# Designing an antibody Fv against RNA polymerase subunit omega

Target sequence: MERLEERISRALKQVDNDRYVLAIAVGQRADELSKGAKPLLSQNTQKMKYTDIAIDEIASGLLKINGFTDKK

Starting Fv sequence: VH: QVQLQQSGPRLVRPSQTLSLTCAISGDSITNSDYAWSWIRQSPSRGLEWLGRTYYQSSWKNYYAVSVKSRITVNPDTSRNQFTLQLNSVTPEDTALYYCARDDRTTTDANGFAYWGQGTLVTVSS VL: QSALTQPASVSGSPGQSITISCTGTSSDIGAFQLVSWYQQHPDKAPKVLLYDVSKRPSGVSSRFSGSKSGNTASLTISGLQAEDQADYHCSSVDSSFSFVFGGGTKLTVL

The target is the omega subunit of DNA-directed RNA polymerase from Campylobacterales. The site spans two stretches. One runs from Val15 to Gln28 and is mostly helical, with a short acidic loop at Asp16 to Asp18. The other is a loop from Ile65 to Lys71.

All structures here are computed, and every statement about binding rests on a prediction of interface quality, not on a measurement. Numbering is sequential along each chain and follows no antibody scheme. Each step modifies the parent sequence, meaning the best design so far, and is compared with it.

## The CDR3 loops

Step 1 combines heavy-chain Gly111Phe in CDR-H3 with light-chain Phe97Trp in CDR-L3. The starting Fv cannot be placed reliably on the target, so neither old residue has known partners. The modelled interaction gets weaker. The variant's position is also uncertain, leaving no contacts to explain the result, and both replacements are dropped.

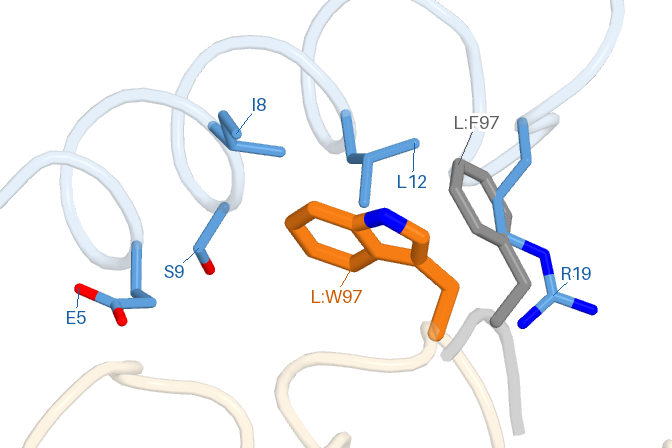
Light-chain Phe97Trp, with the old binder laid onto the new pose, shows the old side chain in gray, the new one in orange, and target Glu5, Ile8, Ser9, Leu12 and Arg19 in blue. In every panel, a dashed line is a polar contact in that particular model; the text follows the consensus of the predictions, so the two can differ.

Step 2 makes light-chain Phe99Trp, at another CDR-L3 position without assignable contacts. The replacement is predicted to be tolerated, with about the same result as before. The larger ring brings no dependable binding arrangement, and the starting design remains the parent sequence.

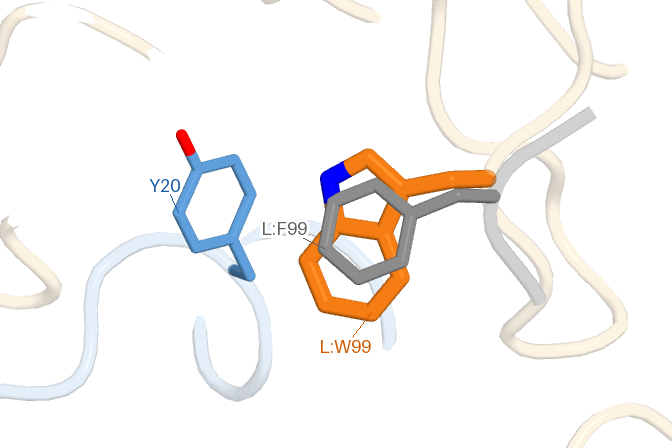
Light-chain Phe99Trp is shown beside target Tyr20.

## CDR-H2 and the light-chain loops

Step 3 brings together heavy-chain Gln56Ser and Asn61Glu in CDR-H2 and light-chain Phe32Thr in CDR-L1, again with no trustworthy contacts for the old residues. The combination is predicted to be advantageous and becomes the parent sequence.

The Fv now has a defined position. Heavy-chain Glu61 forms a backbone-to-backbone hydrogen bond with target Thr69 and a salt bridge with target Lys71, lying against both. Heavy-chain Ser56 rests on target Asp16, while light-chain Thr32 only grazes target Ala23. A carboxylate facing lysine is a plausible source of the gain, but the two smaller side chains could also relieve crowding, and the three effects cannot be separated.

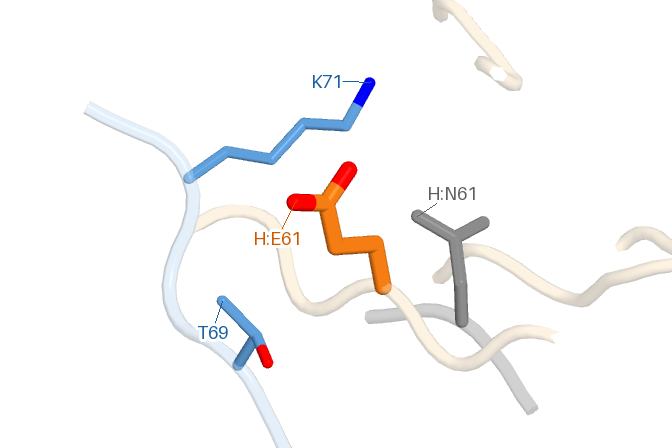
Heavy-chain Asn61Glu is shown with target Thr69 and Lys71.

Step 4 is light-chain Leu34Phe, at a CDR-L1 leucine that sits against target Arg19, Tyr20 and Ala23. The modelled interaction gets weaker, and leucine stays. The variant loses its defined position, suggesting that a rigid ring fits this helical surface less well than a smaller, branched side chain.

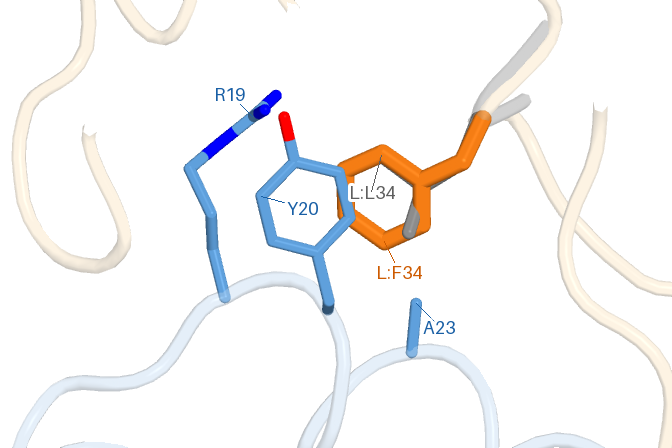
Light-chain Leu34Phe is laid onto the earlier design's pose, beside target Arg19, Tyr20 and Ala23.

Step 5 makes light-chain Asp94Thr in CDR-L3, where aspartate just brushes target Ile24. The predicted interaction is essentially unchanged. Threonine makes the same marginal contact, so the charge here seems to matter little. The parent sequence keeps aspartate.

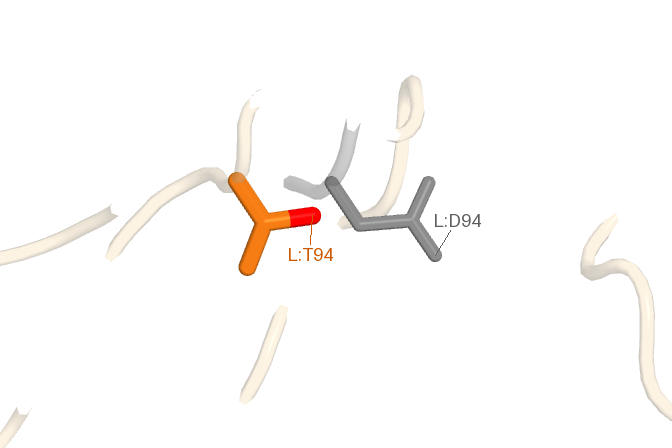
Light-chain Asp94Thr is shown with no target residue close enough to draw.

Step 6 combines heavy-chain Ser58Tyr and Lys60Ile with light-chain Leu34Tyr. In CDR-H2, the serine hydrogen-bonds to target Asp70 and the lysine forms salt bridges with target Asp16 and Asp70; the leucine lies on the target helix. The set is predicted to be severely damaging and is discarded. No reliable complex emerges. Isoleucine cannot pair with the two acids, and both tyrosines add bulk, so any of the three could contribute.

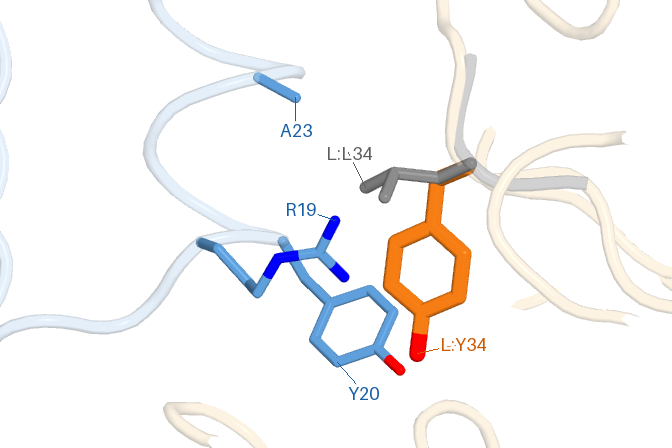
Light-chain Leu34Tyr is laid onto the earlier design's pose, near target Arg19, Tyr20 and Ala23.

Step 7 pairs light-chain Leu34Trp with light-chain Ser95Lys. The leucine touches target Arg19, Tyr20 and Ala23, and the CDR-L3 serine makes a backbone hydrogen bond to target Gln28. The modelled interaction weakens, so neither is kept. New contacts cannot be assigned with confidence. All three variants with an aromatic residue at light-chain position 34 fare worse, consistent with limited room there, although only phenylalanine is tested alone.

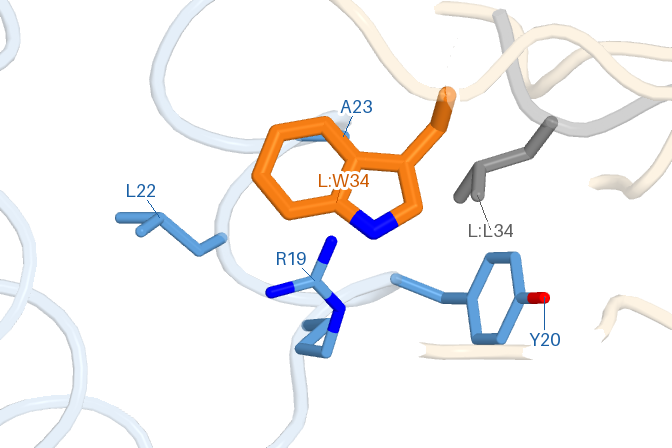
Light-chain Leu34Trp is shown with target Arg19, Tyr20, Leu22 and Ala23.

Step 8 introduces heavy-chain Trp59Gln with light-chain Asp94Val and Phe97Ser. The CDR-H2 tryptophan lies against target Lys71, and their backbones hydrogen-bond. The aspartate skims target Ile24, while the phenylalanine covers target Ile24, Gln28, Asn66 and Gly67. Together the replacements are predicted to be damaging, and the parent sequence stands. The Fv's placement becomes uncertain, perhaps because two large packing surfaces give way to smaller polar groups.

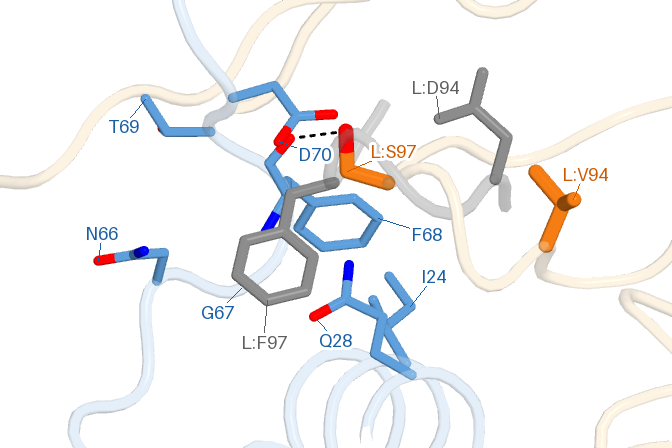
Light-chain Phe97Ser and Asp94Val are shown with target Ile24, Gln28 and Asn66 through Asp70.

## Heavy-chain position 54 and CDR-H3

Step 9 is heavy-chain Tyr54Phe, at a CDR-H2 tyrosine that touches and hydrogen-bonds to target Asp16. The modelled interaction gets much stronger, and the replacement is carried forward.

The ring now lies against target Phe68. Elsewhere, light-chain Ala31 reaches target Gly27 and light-chain Phe97 reaches target Ala25, while heavy-chain Ala109 leaves target Arg19. Only a hydroxyl has been removed. It probably held the ring toward the acidic loop, and without it the ring can take a nonpolar partner. A hydrogen bond in a model is therefore not always worth preserving.

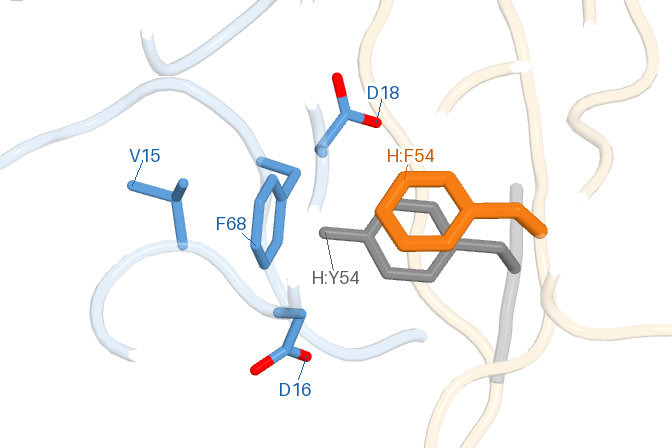
Heavy-chain Tyr54Phe is shown with target Val15, Asp16, Asp18 and Phe68.

Step 10 combines heavy-chain Phe54Tyr and Ala109Phe. The phenylalanine contacts target Phe68, and the CDR-H3 alanine scarcely reaches target Tyr20. A much weaker modelled interaction results, and the pair is dropped. The restored tyrosine only grazes target Asp16 and Asp18, and the new phenylalanine hardly meets target Arg19. Other contacts shift: heavy-chain Arg104 gains a salt bridge with target Asp16, but heavy-chain Tyr62 loses target Gly67. Given step 9, the returning hydroxyl could explain much of the decline.

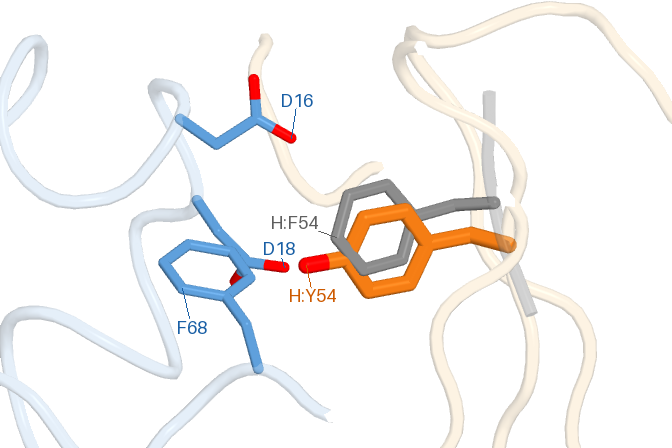
Heavy-chain Phe54Tyr is shown with target Asp16, Asp18 and Phe68.

Step 11 makes heavy-chain Ala109Arg alone, at the alanine bordering target Tyr20. It is predicted to be tolerated but no real improvement, so it is not adopted. Arginine touches that tyrosine just as lightly. Heavy-chain Thr107 gains contact with target Arg19 and light-chain Ser27 gains a backbone hydrogen bond to target Gln28, while heavy-chain Ser56 loses its hydrogen bond to target Asp16. These changes may offset one another.

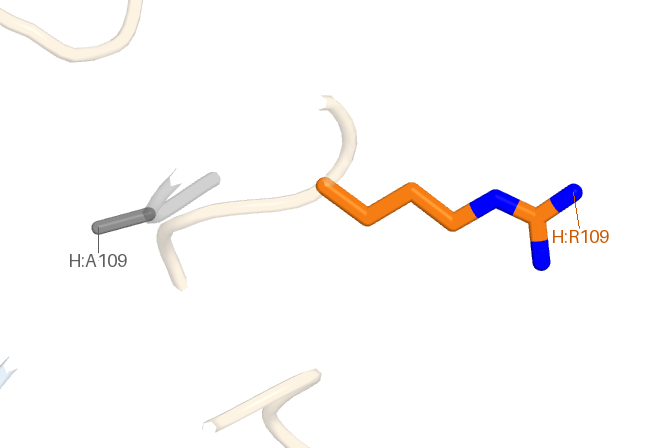
Heavy-chain Ala109Arg is shown with the old binder laid onto the new pose and no target residue near enough to draw.

Step 12 pairs heavy-chain Ala109Arg with heavy-chain Thr106Ser, also in CDR-H3. The alanine brushes target Tyr20, and the threonine makes a backbone hydrogen bond to target Arg19. The modelled interaction gets stronger, and both replacements enter the parent sequence.

Serine barely reaches target Arg19, but the new arginine lies along target Arg19 and Tyr20, with a backbone hydrogen bond to the latter. Light-chain Ala31 loses target Gly27. Only the serine distinguishes this variant from step 11, so removing threonine's branch may let the loop seat the arginine. Whether serine helps without arginine is untested.

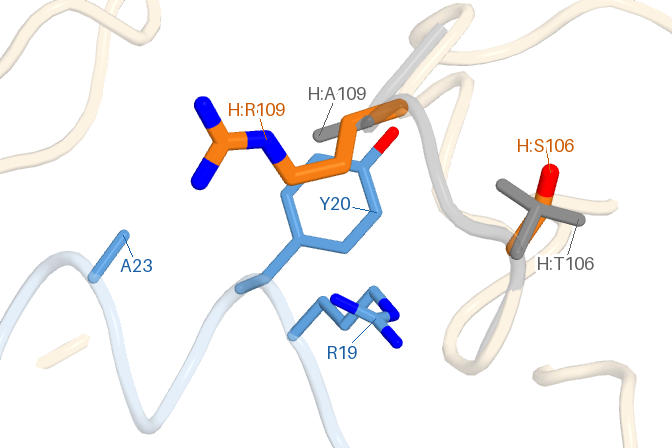
Heavy-chain Ala109Arg and Thr106Ser are shown with target Arg19, Tyr20 and Ala23.

## Aromatic contacts and their charged neighbours

Step 13 makes heavy-chain Phe54Tyr and Arg109Glu with light-chain Phe97Tyr. The heavy-chain ring meets target Phe68, and the arginine meets target Arg19 and Tyr20. The light-chain ring spans target Val21, Ile24, Ala25 and Ile65 through Gly67. This set is predicted to be highly damaging and is not kept.

Heavy-chain Tyr54 again only skims the acidic loop, the glutamate finds no consistent partner, and light-chain Tyr97 retains just target Ile24 and Gly67. A new salt bridge between light-chain Asp52 and target Arg19 apparently cannot compensate for the lost packing and hydrogen bonds.

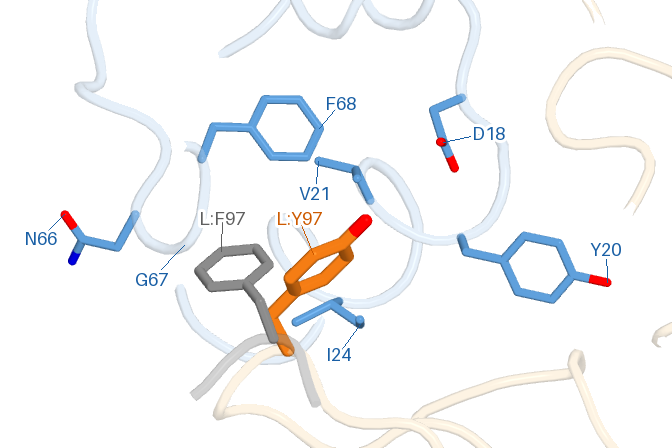
Light-chain Phe97Tyr is shown with target Asp18, Tyr20, Val21, Ile24 and Asn66 through Phe68.

Step 14 combines heavy-chain Arg104Ile with light-chain Val93Asp and Phe99Tyr. The CDR-H3 arginine forms a salt bridge with target Asp18 and hydrogen-bonds to the backbones of target Asp16 and Arg19. In CDR-L3, the valine touches target Ile24 and the phenylalanine touches target Tyr20. The modelled interaction gets far weaker, leaving the parent sequence unchanged.

The Fv sits differently on the target. Isoleucine only rests against target Arg19, aspartate hydrogen-bonds to target Tyr20 while touching target Ile24, and the new tyrosine has no steady contact. Losing a charge pair and placing an acid against a nonpolar residue are both plausible costs.

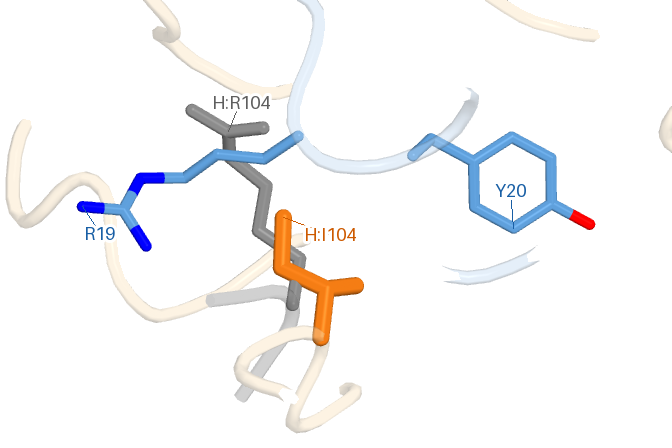
Heavy-chain Arg104Ile is shown near target Arg19 and Tyr20, with the old binder laid onto the new pose.

Step 15 joins heavy-chain Phe54Tyr and Glu61Asn with light-chain Phe97Tyr. The rings occupy target Phe68 and the patch around target Ile24, respectively, while the glutamate engages target Thr69 and Lys71. The prediction is a much weaker interaction, and the set is discarded.

Asparagine keeps the backbone pairing with target Thr69 but loses the salt bridge. Light-chain Tyr97 keeps most of its contacts, whereas heavy-chain Tyr54 leaves target Phe68. Heavy-chain Trp59 loses its hydrogen bond with target Lys71, and heavy-chain Lys60 loses target Asp70. The pattern suggests a loosening of CDR-H2, without singling out one replacement.

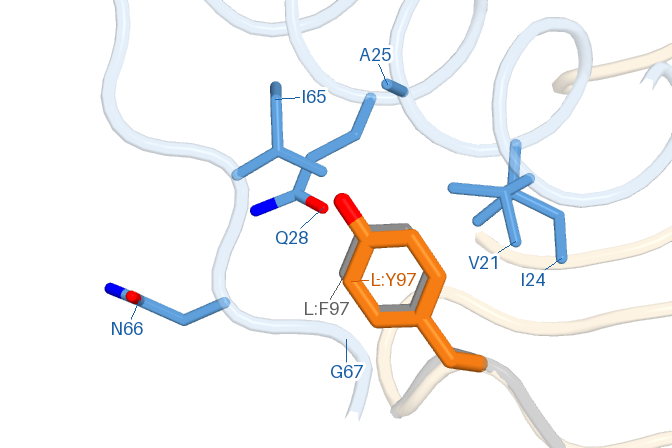
Light-chain Phe97Tyr is shown with target Val21, Ile24, Ala25, Gln28 and Ile65 through Gly67.

Step 16 makes heavy-chain Ser56Arg, Trp59Tyr and Arg104Asp. The serine hydrogen-bonds to target Asp16, the tryptophan lies against target Lys71, and the arginine engages target Asp16, Asp18 and Arg19. These replacements are predicted to be very damaging, and none is retained. The complex is too uncertain to read contacts from. An aspartate facing the acidic loop would be expected to meet repulsion, though the other replacements may contribute.

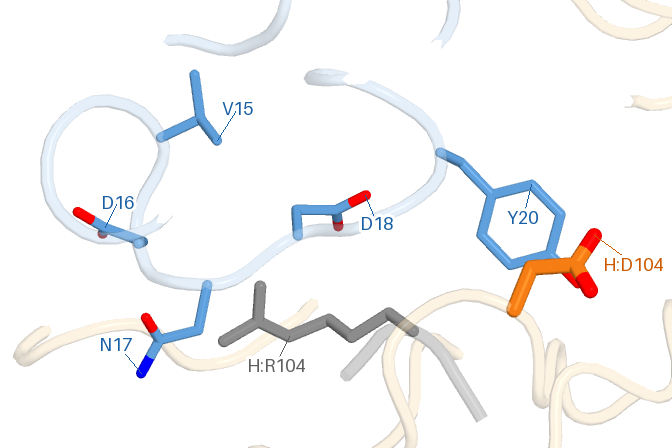
Heavy-chain Arg104Asp is laid onto the earlier design's pose, beside target Val15 through Asp18 and Tyr20.

## The whole interface

The best design comes from step 12: VH: QVQLQQSGPRLVRPSQTLSLTCAISGDSITNSDYAWSWIRQSPSRGLEWLGRTFYSSSWKEYYAVSVKSRITVNPDTSRNQFTLQLNSVTPEDTALYYCARDDRTSTDRNGFAYWGQGTLVTVSS VL: QSALTQPASVSGSPGQSITISCTGTSSDIGATQLVSWYQQHPDKAPKVLLYDVSKRPSGVSSRFSGSKSGNTASLTISGLQAEDQADYHCSSVDSSFSFVFGGGTKLTVL

It carries heavy-chain Tyr54Phe, Gln56Ser, Asn61Glu, Thr106Ser and Ala109Arg, plus light-chain Phe32Thr. Its modelled interaction is far stronger than that of the starting Fv, and its interface is predicted with confidence.

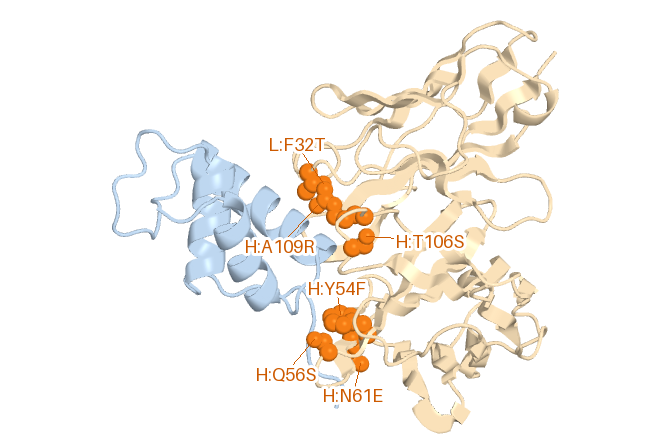
The final complex shows the target in pale blue and the binder in pale orange, with side chains that differ from the start as orange spheres.

The predictions favor nonpolar side chains of the right size against the target's hydrophobic surfaces. The clearest case is phenylalanine at heavy-chain 54, against target Phe68, followed by leucine at light-chain 34, against target Tyr20 and Ala23. Evidence from combined replacements also supports light-chain Val93, Phe97 and Phe99 around target Tyr20 and Ile24, and heavy-chain Trp59 against target Lys71.

Around this packing, the models favor complementary charges, again judged from combined replacements: heavy-chain Lys60 between target Asp16 and Asp70, heavy-chain Glu61 beside target Lys71, and heavy-chain Arg104 at target Asp18. Serines at heavy-chain 56 and 58 supply hydrogen bonds to the target's acids, and heavy-chain Arg109 is favored when heavy-chain Ser106 accompanies it. The predictions argue against a hydroxyl on the ring at heavy-chain 54, aromatic bulk at light-chain 34, and combinations that strip away aromatic packing or the positive charges facing the acidic loop.